Biochemist: The target is a DUF1801 domain-containing protein from Pseudomonadota, possibly just one domain of it, and we start from a 69-residue minibinder.

Target: MPKPRAATIPDYIAAAPKPAQKNLRELYTILKKAAPKARETIKWSTPVFEDTRILFAFAAFKSHVNFMPTPAVLESFKKELAGYTTGKGSIQFPHDAPLPKTLIANIAKQRIKELRENDARWM

Starting binder: MLTEEEKEAIYLFKMMVSDNEGDPEEILKEKEKEIKKTGKKVTVELNNQKYILYLNKDGELVVKPEPEQ

This is the structural model for those sequences.
């Protein structure tokens, strides 16, 4: 029996592992406030905020939530991100630690700025 | 040449591999070689999501999520 995939970001969050749900909701709230007119969709089974291009994505893993703006934006915040586990275009937030809300909001605003000013691709 | 959507899918896959402590470039090279040798698509599972890897008609590696049934 195949499992239906979430059609909306709220459905994705409700179906996520219980330990992830608090930080997923908070991350969603921060990103929605930063990009209130962005289209919200599920791409590749992953929550996405999209304008003319993808702004950022996020996903739940077993022990953390990933926030995925762009590699360039994360490089711009390299010093502020020194205490976090990062990949090339992702930053990890453990389920049992509070989100750095101001930092996330600033990263989201920078990604939006890059798209607006330079038509910067998500990847 | 890959479309923008195909490039975005590969990028997301690479991030998912890296978040599972894998090496995305190594995995993609390994799977591409497997596909070329067997002529068959390959499935990879990450974070309870299955991805199908295959070569498009231009011989380029493409990633798609496994279709819902």
């Amino acid at each position: 029996m195949p499992k239906p995939r979430a059609a909306t970001i709220p459905d994705y969050i409700a179906a996520a592992p219980k330990p992830a749900q608090k930080n997923l909701r908070e991350l969603y709230t921060i990103l929605k406030k930063a990009a209130p007119k962005a289209r919200e969709t599920i791409k590749w089974s992953t929550p996405v905020f999209e304008d003319t291009r993808i702004l950022f994505a996020f996903a739940a893993f077993k022990s953390h939530v990933n926030f995925m703006p762009t590699p360039a934006v994360l490089e711009s915040f390299k010093k502020e991100l020194a205490g976090y586990t990062t990949g090339k275009g992702s930053i990890q937030f453990p389920h049992d630690a509070p989100l750095p809300k101001t930092l996330i909001a600033n990263i989201a605003k920078q990604r939006i700025k890059e798209l607006r000013e330079n038509d910067a691709r998500w990847m | 040449m890959l479309t923008e959507e195909e490039k975005e899918a590969i990028y997301l896959f690479k991030m998912m591999v890296s978040d599972n402590e894998g090496d995305p470039e190594e995995i993609l090279k390994e799977k591409e070689k497997e596909i070329k040798k067997t002529g068959k698509k390959v499935t990879v599972e990450l974070n309870n999501q299955k991805y199908i890897l295959y070569l498009n008609k231009d011989g380029e590696l493409v990633v798609k999520p496994e279709p819902e049934q």

Where do they meet?

Structural biologist: The binder's first helix lies across the target's W44, F61, M68 and W122, with basic R5, R53 and R121 nearby. All structures and binding effects here are computed, not measured. Mutations are always in the binder, and the partners they touch belong to the target.

Biochemist: Take E4N/L12K/M15L. E4 forms a salt bridge with target R53, L12 packs against W44, T46, M68 and W122, and M15 against M68, G89 and W122. What happens to affinity?

Structural biologist: Predicted affinity falls sharply, and no reliable pose emerges. Burying lysine among hydrophobic residues is a plausible cause, though the lost acid could contribute.

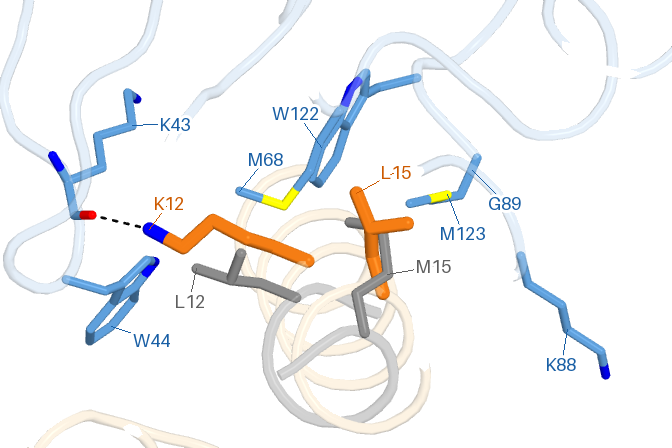
M15L and L12K near target W44, M68 and W122, with old side chains gray, new ones orange and target residues blue. In every panel, a dashed line is a polar contact in that particular model; some don't hold up in repeat predictions, and the text doesn't count them.

Biochemist: In E8Q/Y11F/E68D, E8 touches target W44, I54 and W122; Y11 touches P71, W122 and M123; and E68 contacts P4 and R5. Is binding more or less avid?

Structural biologist: Less avid, by prediction. The variant cannot be placed confidently, so the cause stays open.

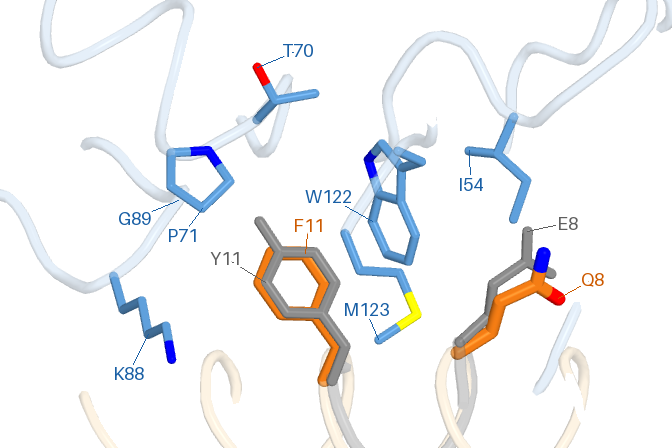
Y11F and E8Q near target I54, P71 and W122.

Biochemist: Consider K7E/A9E/S18E. K7 rests on target M123 near R121, A9 touches W44, and S18 has no steady partner. Might binding be poorer?

Structural biologist: No, it should bind better, and this becomes the parent sequence. E7 forms a salt bridge with R121, probably turning repulsion into attraction. E9 hydrogen-bonds to W44 and E18 to the K88 backbone, so credit may be shared. Binder Y11 also gains a hydrogen bond to the P69 backbone.

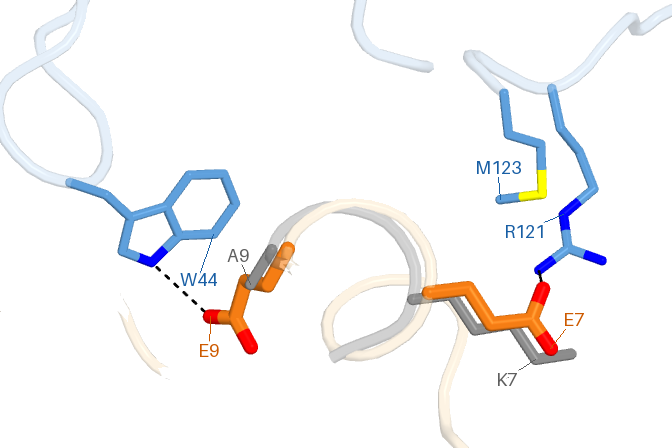
K7E and A9E near target W44, R121 and M123.

Biochemist: Now E8Q/E66A/E68L. Here E8 touches target I54 and W122, E66 has no steady contact, and E68 grazes S45. Gain, loss or neutral?

Structural biologist: A predicted loss. Q8 touches W44 and W122, A66 stays free, and L68 brushes R5. Y11 loses its hydrogen bond, but the contacts offer no clear explanation.

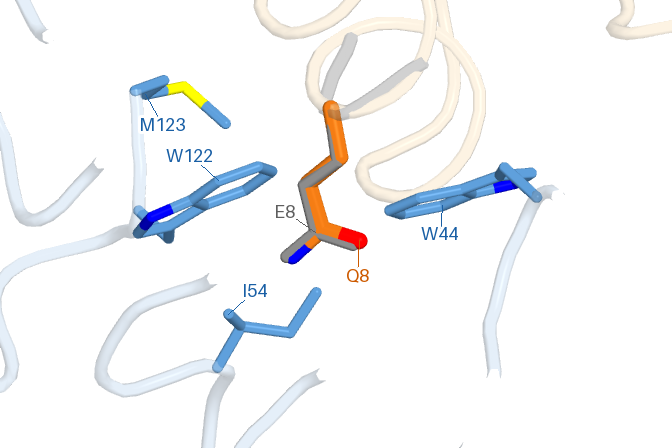
E8Q near target W44, I54 and W122.

Biochemist: E4D/E7I/E8S alters the partners of target R53 and R121, plus the glutamate against I54 and W122. Stronger, weaker or unchanged?

Structural biologist: Much weaker in the prediction, with no dependable pose. Isoleucine cannot form a salt bridge, and the shorter aspartate and serine may not reach their partners.

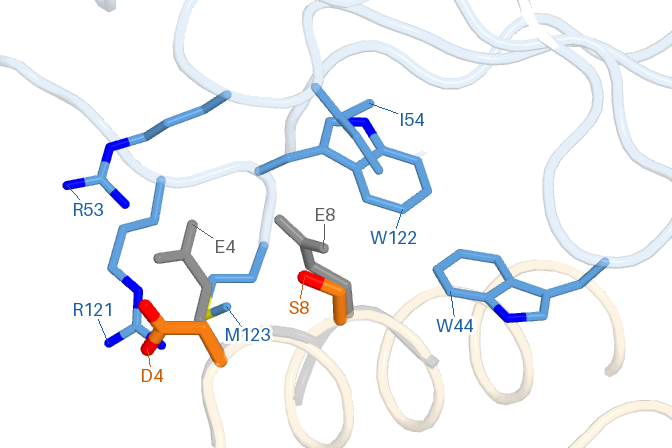
E4D and E8S overlaid on the parent's pose near target R53, I54 and W122.

Biochemist: In N20V/P65L/E68L, N20 skims target F61, P65 rests on W44, and E68 grazes S45. Does the grip weaken or strengthen?

Structural biologist: The modelled grip strengthens greatly, giving a new parent sequence. V20 meets F61, L65 covers R5, W44 and S45, and L68 lies against R5, whose backbone bond with binder E66 returns after its earlier loss. Broader nonpolar packing probably helps, though E68L also appeared in a losing combination.

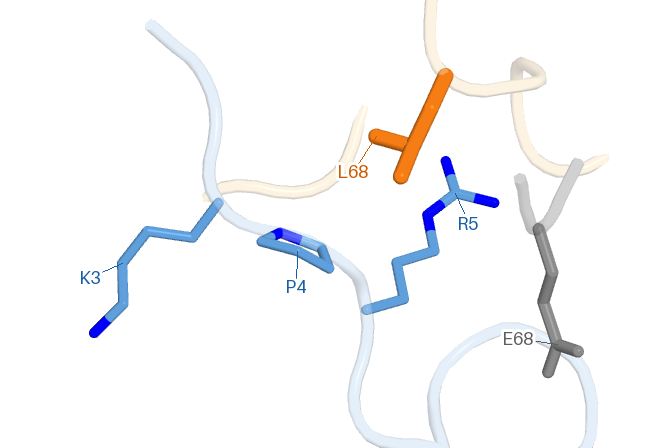
E68L near target K3, P4 and R5, with the old binder overlaid on the new pose.

Biochemist: Take M15L/D19A/Q49E. M15 touches target M68 and G89; D19 touches F61 and hydrogen-bonds to H64, N66 and S90; and Q49 brushes S45. How does affinity respond?

Structural biologist: Predicted affinity rises, and this becomes the parent sequence. L15 adds W122, A19 keeps F61 and bonds to H64 through its backbone, and E49 pairs with R5 while hydrogen-bonding to S45. The salt bridge may help, and aspartate's bonds may not have repaid the cost of shedding water.

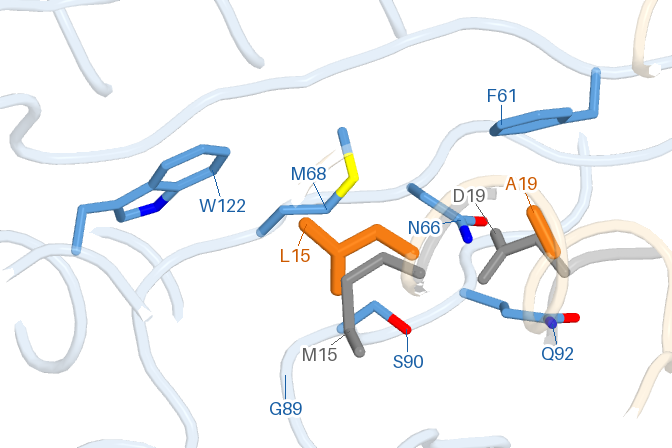
D19A and M15L near target F61, N66, M68 and W122.

Biochemist: In N47F/L65N/L68A, N47 touches target F61 and bonds to the A60 backbone, L65 covers R5, W44 and S45, and L68 meets R5. More avid or less?

Structural biologist: Far less, as modelled. F47 keeps only F61, N65 only W44, and A68 has no steady partner. Losing both the hydrogen bond and leucine packing likely hurts.

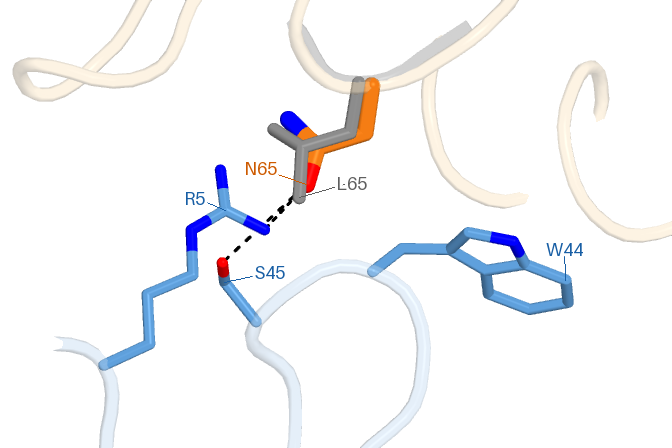
L65N near target R5, W44 and S45.

Biochemist: N47L/E49W/L65Y replaces that same asparagine, the glutamate paired with target R5, and the leucine over W44. Should we expect poorer binding?

Structural biologist: Yes, much poorer binding is expected. W49 and Y65 hydrogen-bond to S45, but the A60 bond and R5 salt bridge vanish, and binder E66 and L68 let go of R5. Bulk seems a poor substitute for those contacts.

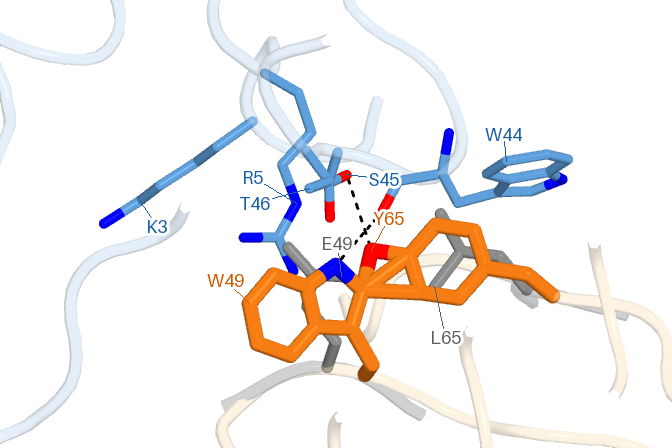
L65Y and E49W near target R5, W44 and S45.

Biochemist: For E8N/E9K/E66A, E8 touches target W44, I54 and W122, E9 hydrogen-bonds to W44, and E66's backbone bonds to R5. How would you label it?

Structural biologist: Neutral in the prediction, so the parent sequence stays. N8 keeps the same partners, K9 touches W44 without the hydrogen bond, and A66 retains the backbone bond. None of these acids appears essential here.

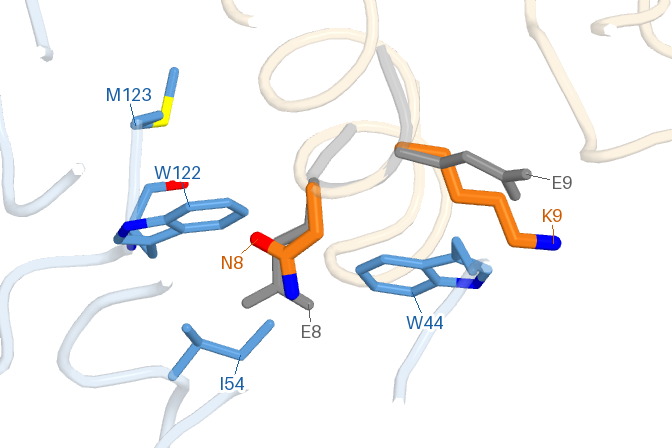
E8N and E9K near target W44, I54 and W122.

Biochemist: In L12I/E18Q/E49N, L12 touches target W44, T46 and W122, E18 touches G87 and bonds to the K88 backbone, and E49 pairs with R5. Stronger, weaker or no change?

Structural biologist: A much weaker predicted binder. I12 trades T46 for M68, Q18 only skims its neighbours, and N49 keeps the S45 bond without the salt bridge. Lost polar contacts or isoleucine's branching could be responsible.

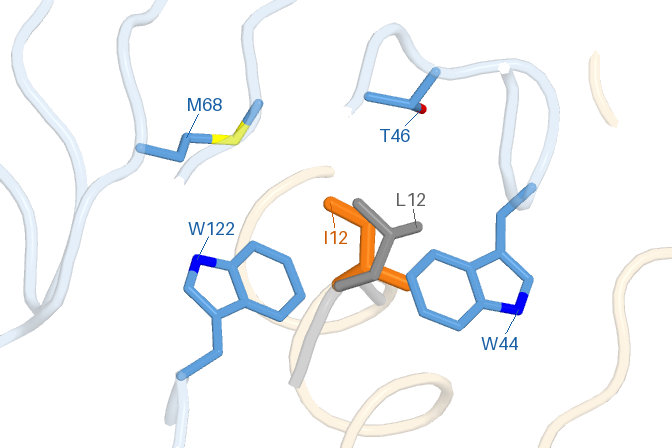
L12I near target W44, T46, M68 and W122.

Biochemist: E7W/E8W/E18T replaces the glutamates at target R121, W122 and K88, respectively. What does that do to the grip?

Structural biologist: It weakens the predicted grip greatly, leaving no trustworthy pose. Adjacent tryptophans may crowd the interface, and the R121 salt bridge becomes impossible.

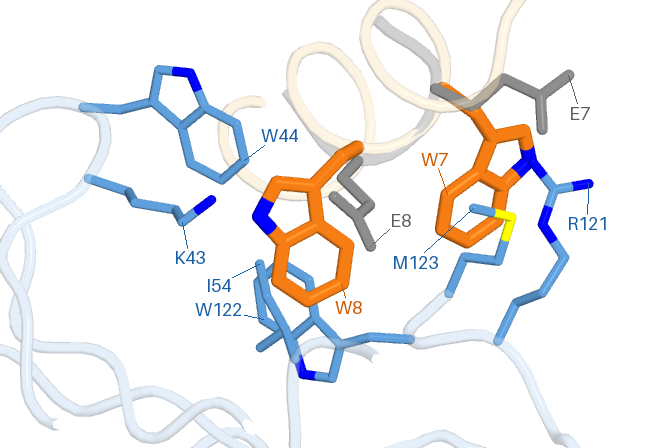
E8W and E7W overlaid on the parent's pose near target W44, R121 and W122.

Biochemist: In E5S/E18L/V20T, E5 grazes target W44, E18 bonds to the K88 backbone, and V20 now only brushes F61. What happens to affinity?

Structural biologist: Computed affinity falls. S5 still grazes W44 and T20 meets F61, but L18 merely skims K88 and Q92. Losing the hydrogen bond may matter, as may binder L15 and M16 slipping off W122 and M68.

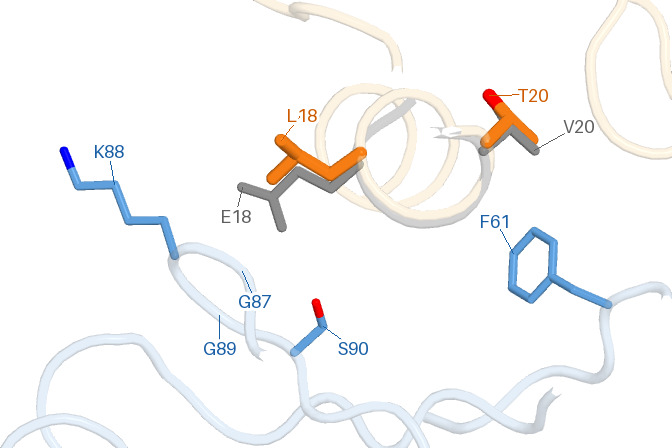
E18L and V20T near target F61, G87 and K88.

Biochemist: L12K/N47M/E49R changes the leucine between target W44 and W122, the asparagine bonded to A60, and R5's salt-bridge partner. Is it more avid or less?

Structural biologist: Far less avid by prediction, without a credible pose. Lysine would put charge into a hydrophobic patch, methionine lacks the amide, and arginine would probably repel R5.

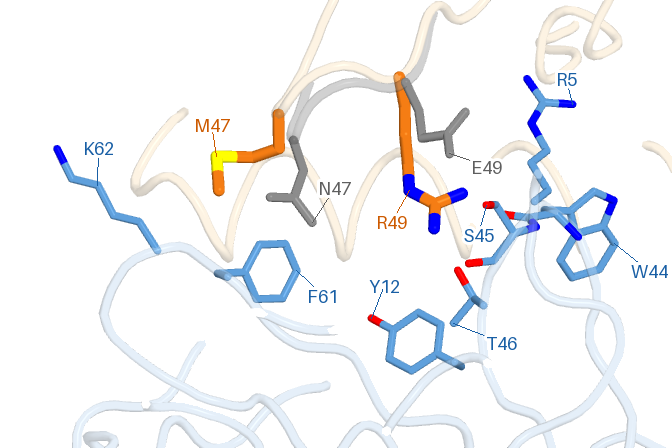
E49R and N47M overlaid on the parent's pose near target R5, S45 and F61.

Biochemist: In E8Y/V20N/L68W, E8 touches target W44, I54 and W122, V20 brushes F61, and L68 meets R5. Might this bind more poorly?

Structural biologist: Yes, far poorer binding is expected. Yet Y8 adds R121, M123 and a bond to the W122 backbone, N20 meets F61, and W68 adds P2. Y11 loses its P69 bond, but the contacts hardly explain so large a drop.

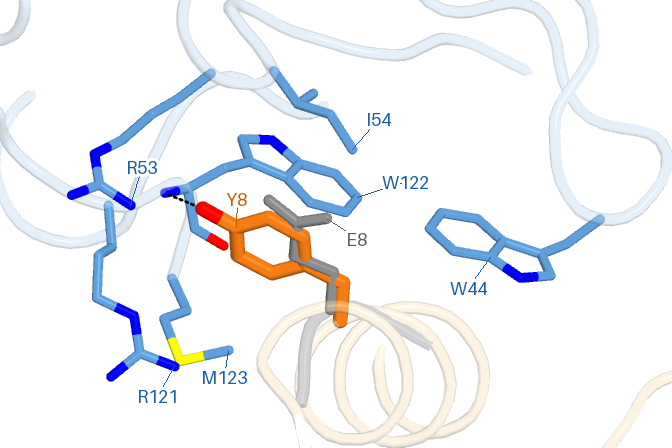
E8Y near target W44, I54, R121 and W122.

Biochemist: In L12V/A19T/L65F, L12 touches target W44, T46 and W122, A19 contacts F61 and H64, and L65 covers R5, W44 and S45. Gain, loss or neutral?

Structural biologist: A large predicted loss. V12 and F65 keep only W44, while T19 bonds to N66 instead of H64. Valine is probably too short, and phenylalanine the wrong shape.

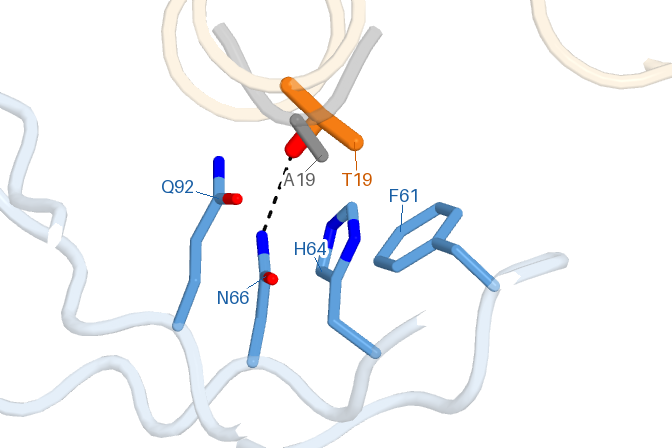
A19T near target F61, H64 and N66.

Biochemist: Which design comes out best?

Structural biologist: The one carrying K7E/A9E/S18E, N20V/P65L/E68L and M15L/D19A/Q49E. It is predicted to bind far better than the start, with a confidently modelled interface.

Final binder: MLTEEEEEEIYLFKLMVEAVEGDPEEILKEKEKEIKKTGKKVTVELNNEKYILYLNKDGELVVKLEPLQ

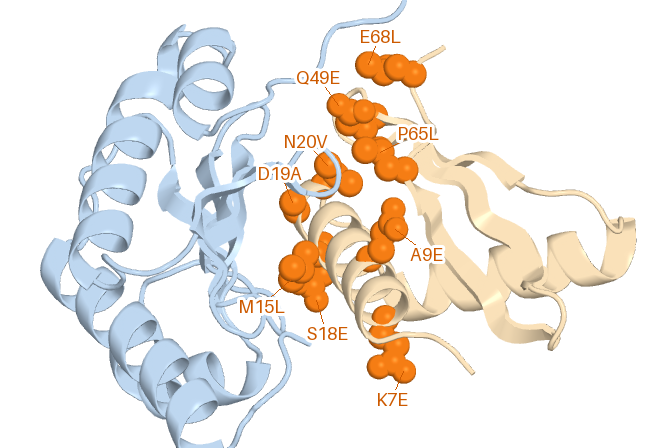
The final complex, with the target pale blue, the binder pale orange and side chains that differ from the start as orange spheres.

Biochemist: So what does this target want?

Structural biologist: The predictions favor a hydrophobic helix face, with binder Y11, L12, L15 and M16 covering target W44, F61, M68 and W122, and a small A19 beside F61. L65 and L68 extend the packing to R5. Around this core, they favor binder glutamates at 4, 7 and 49 facing target R53, R121 and R5, with E18 and N47 hydrogen-bonding to the target's backbone. Binder positions 9 and 66 look tolerant.

They disfavor replacing L12 or L65, especially with charge at 12 or an aromatic ring at 65, as well as bulky rings at 8 and removing the acids that face arginines. Since mutations always came in groups, each single-position preference remains an inference.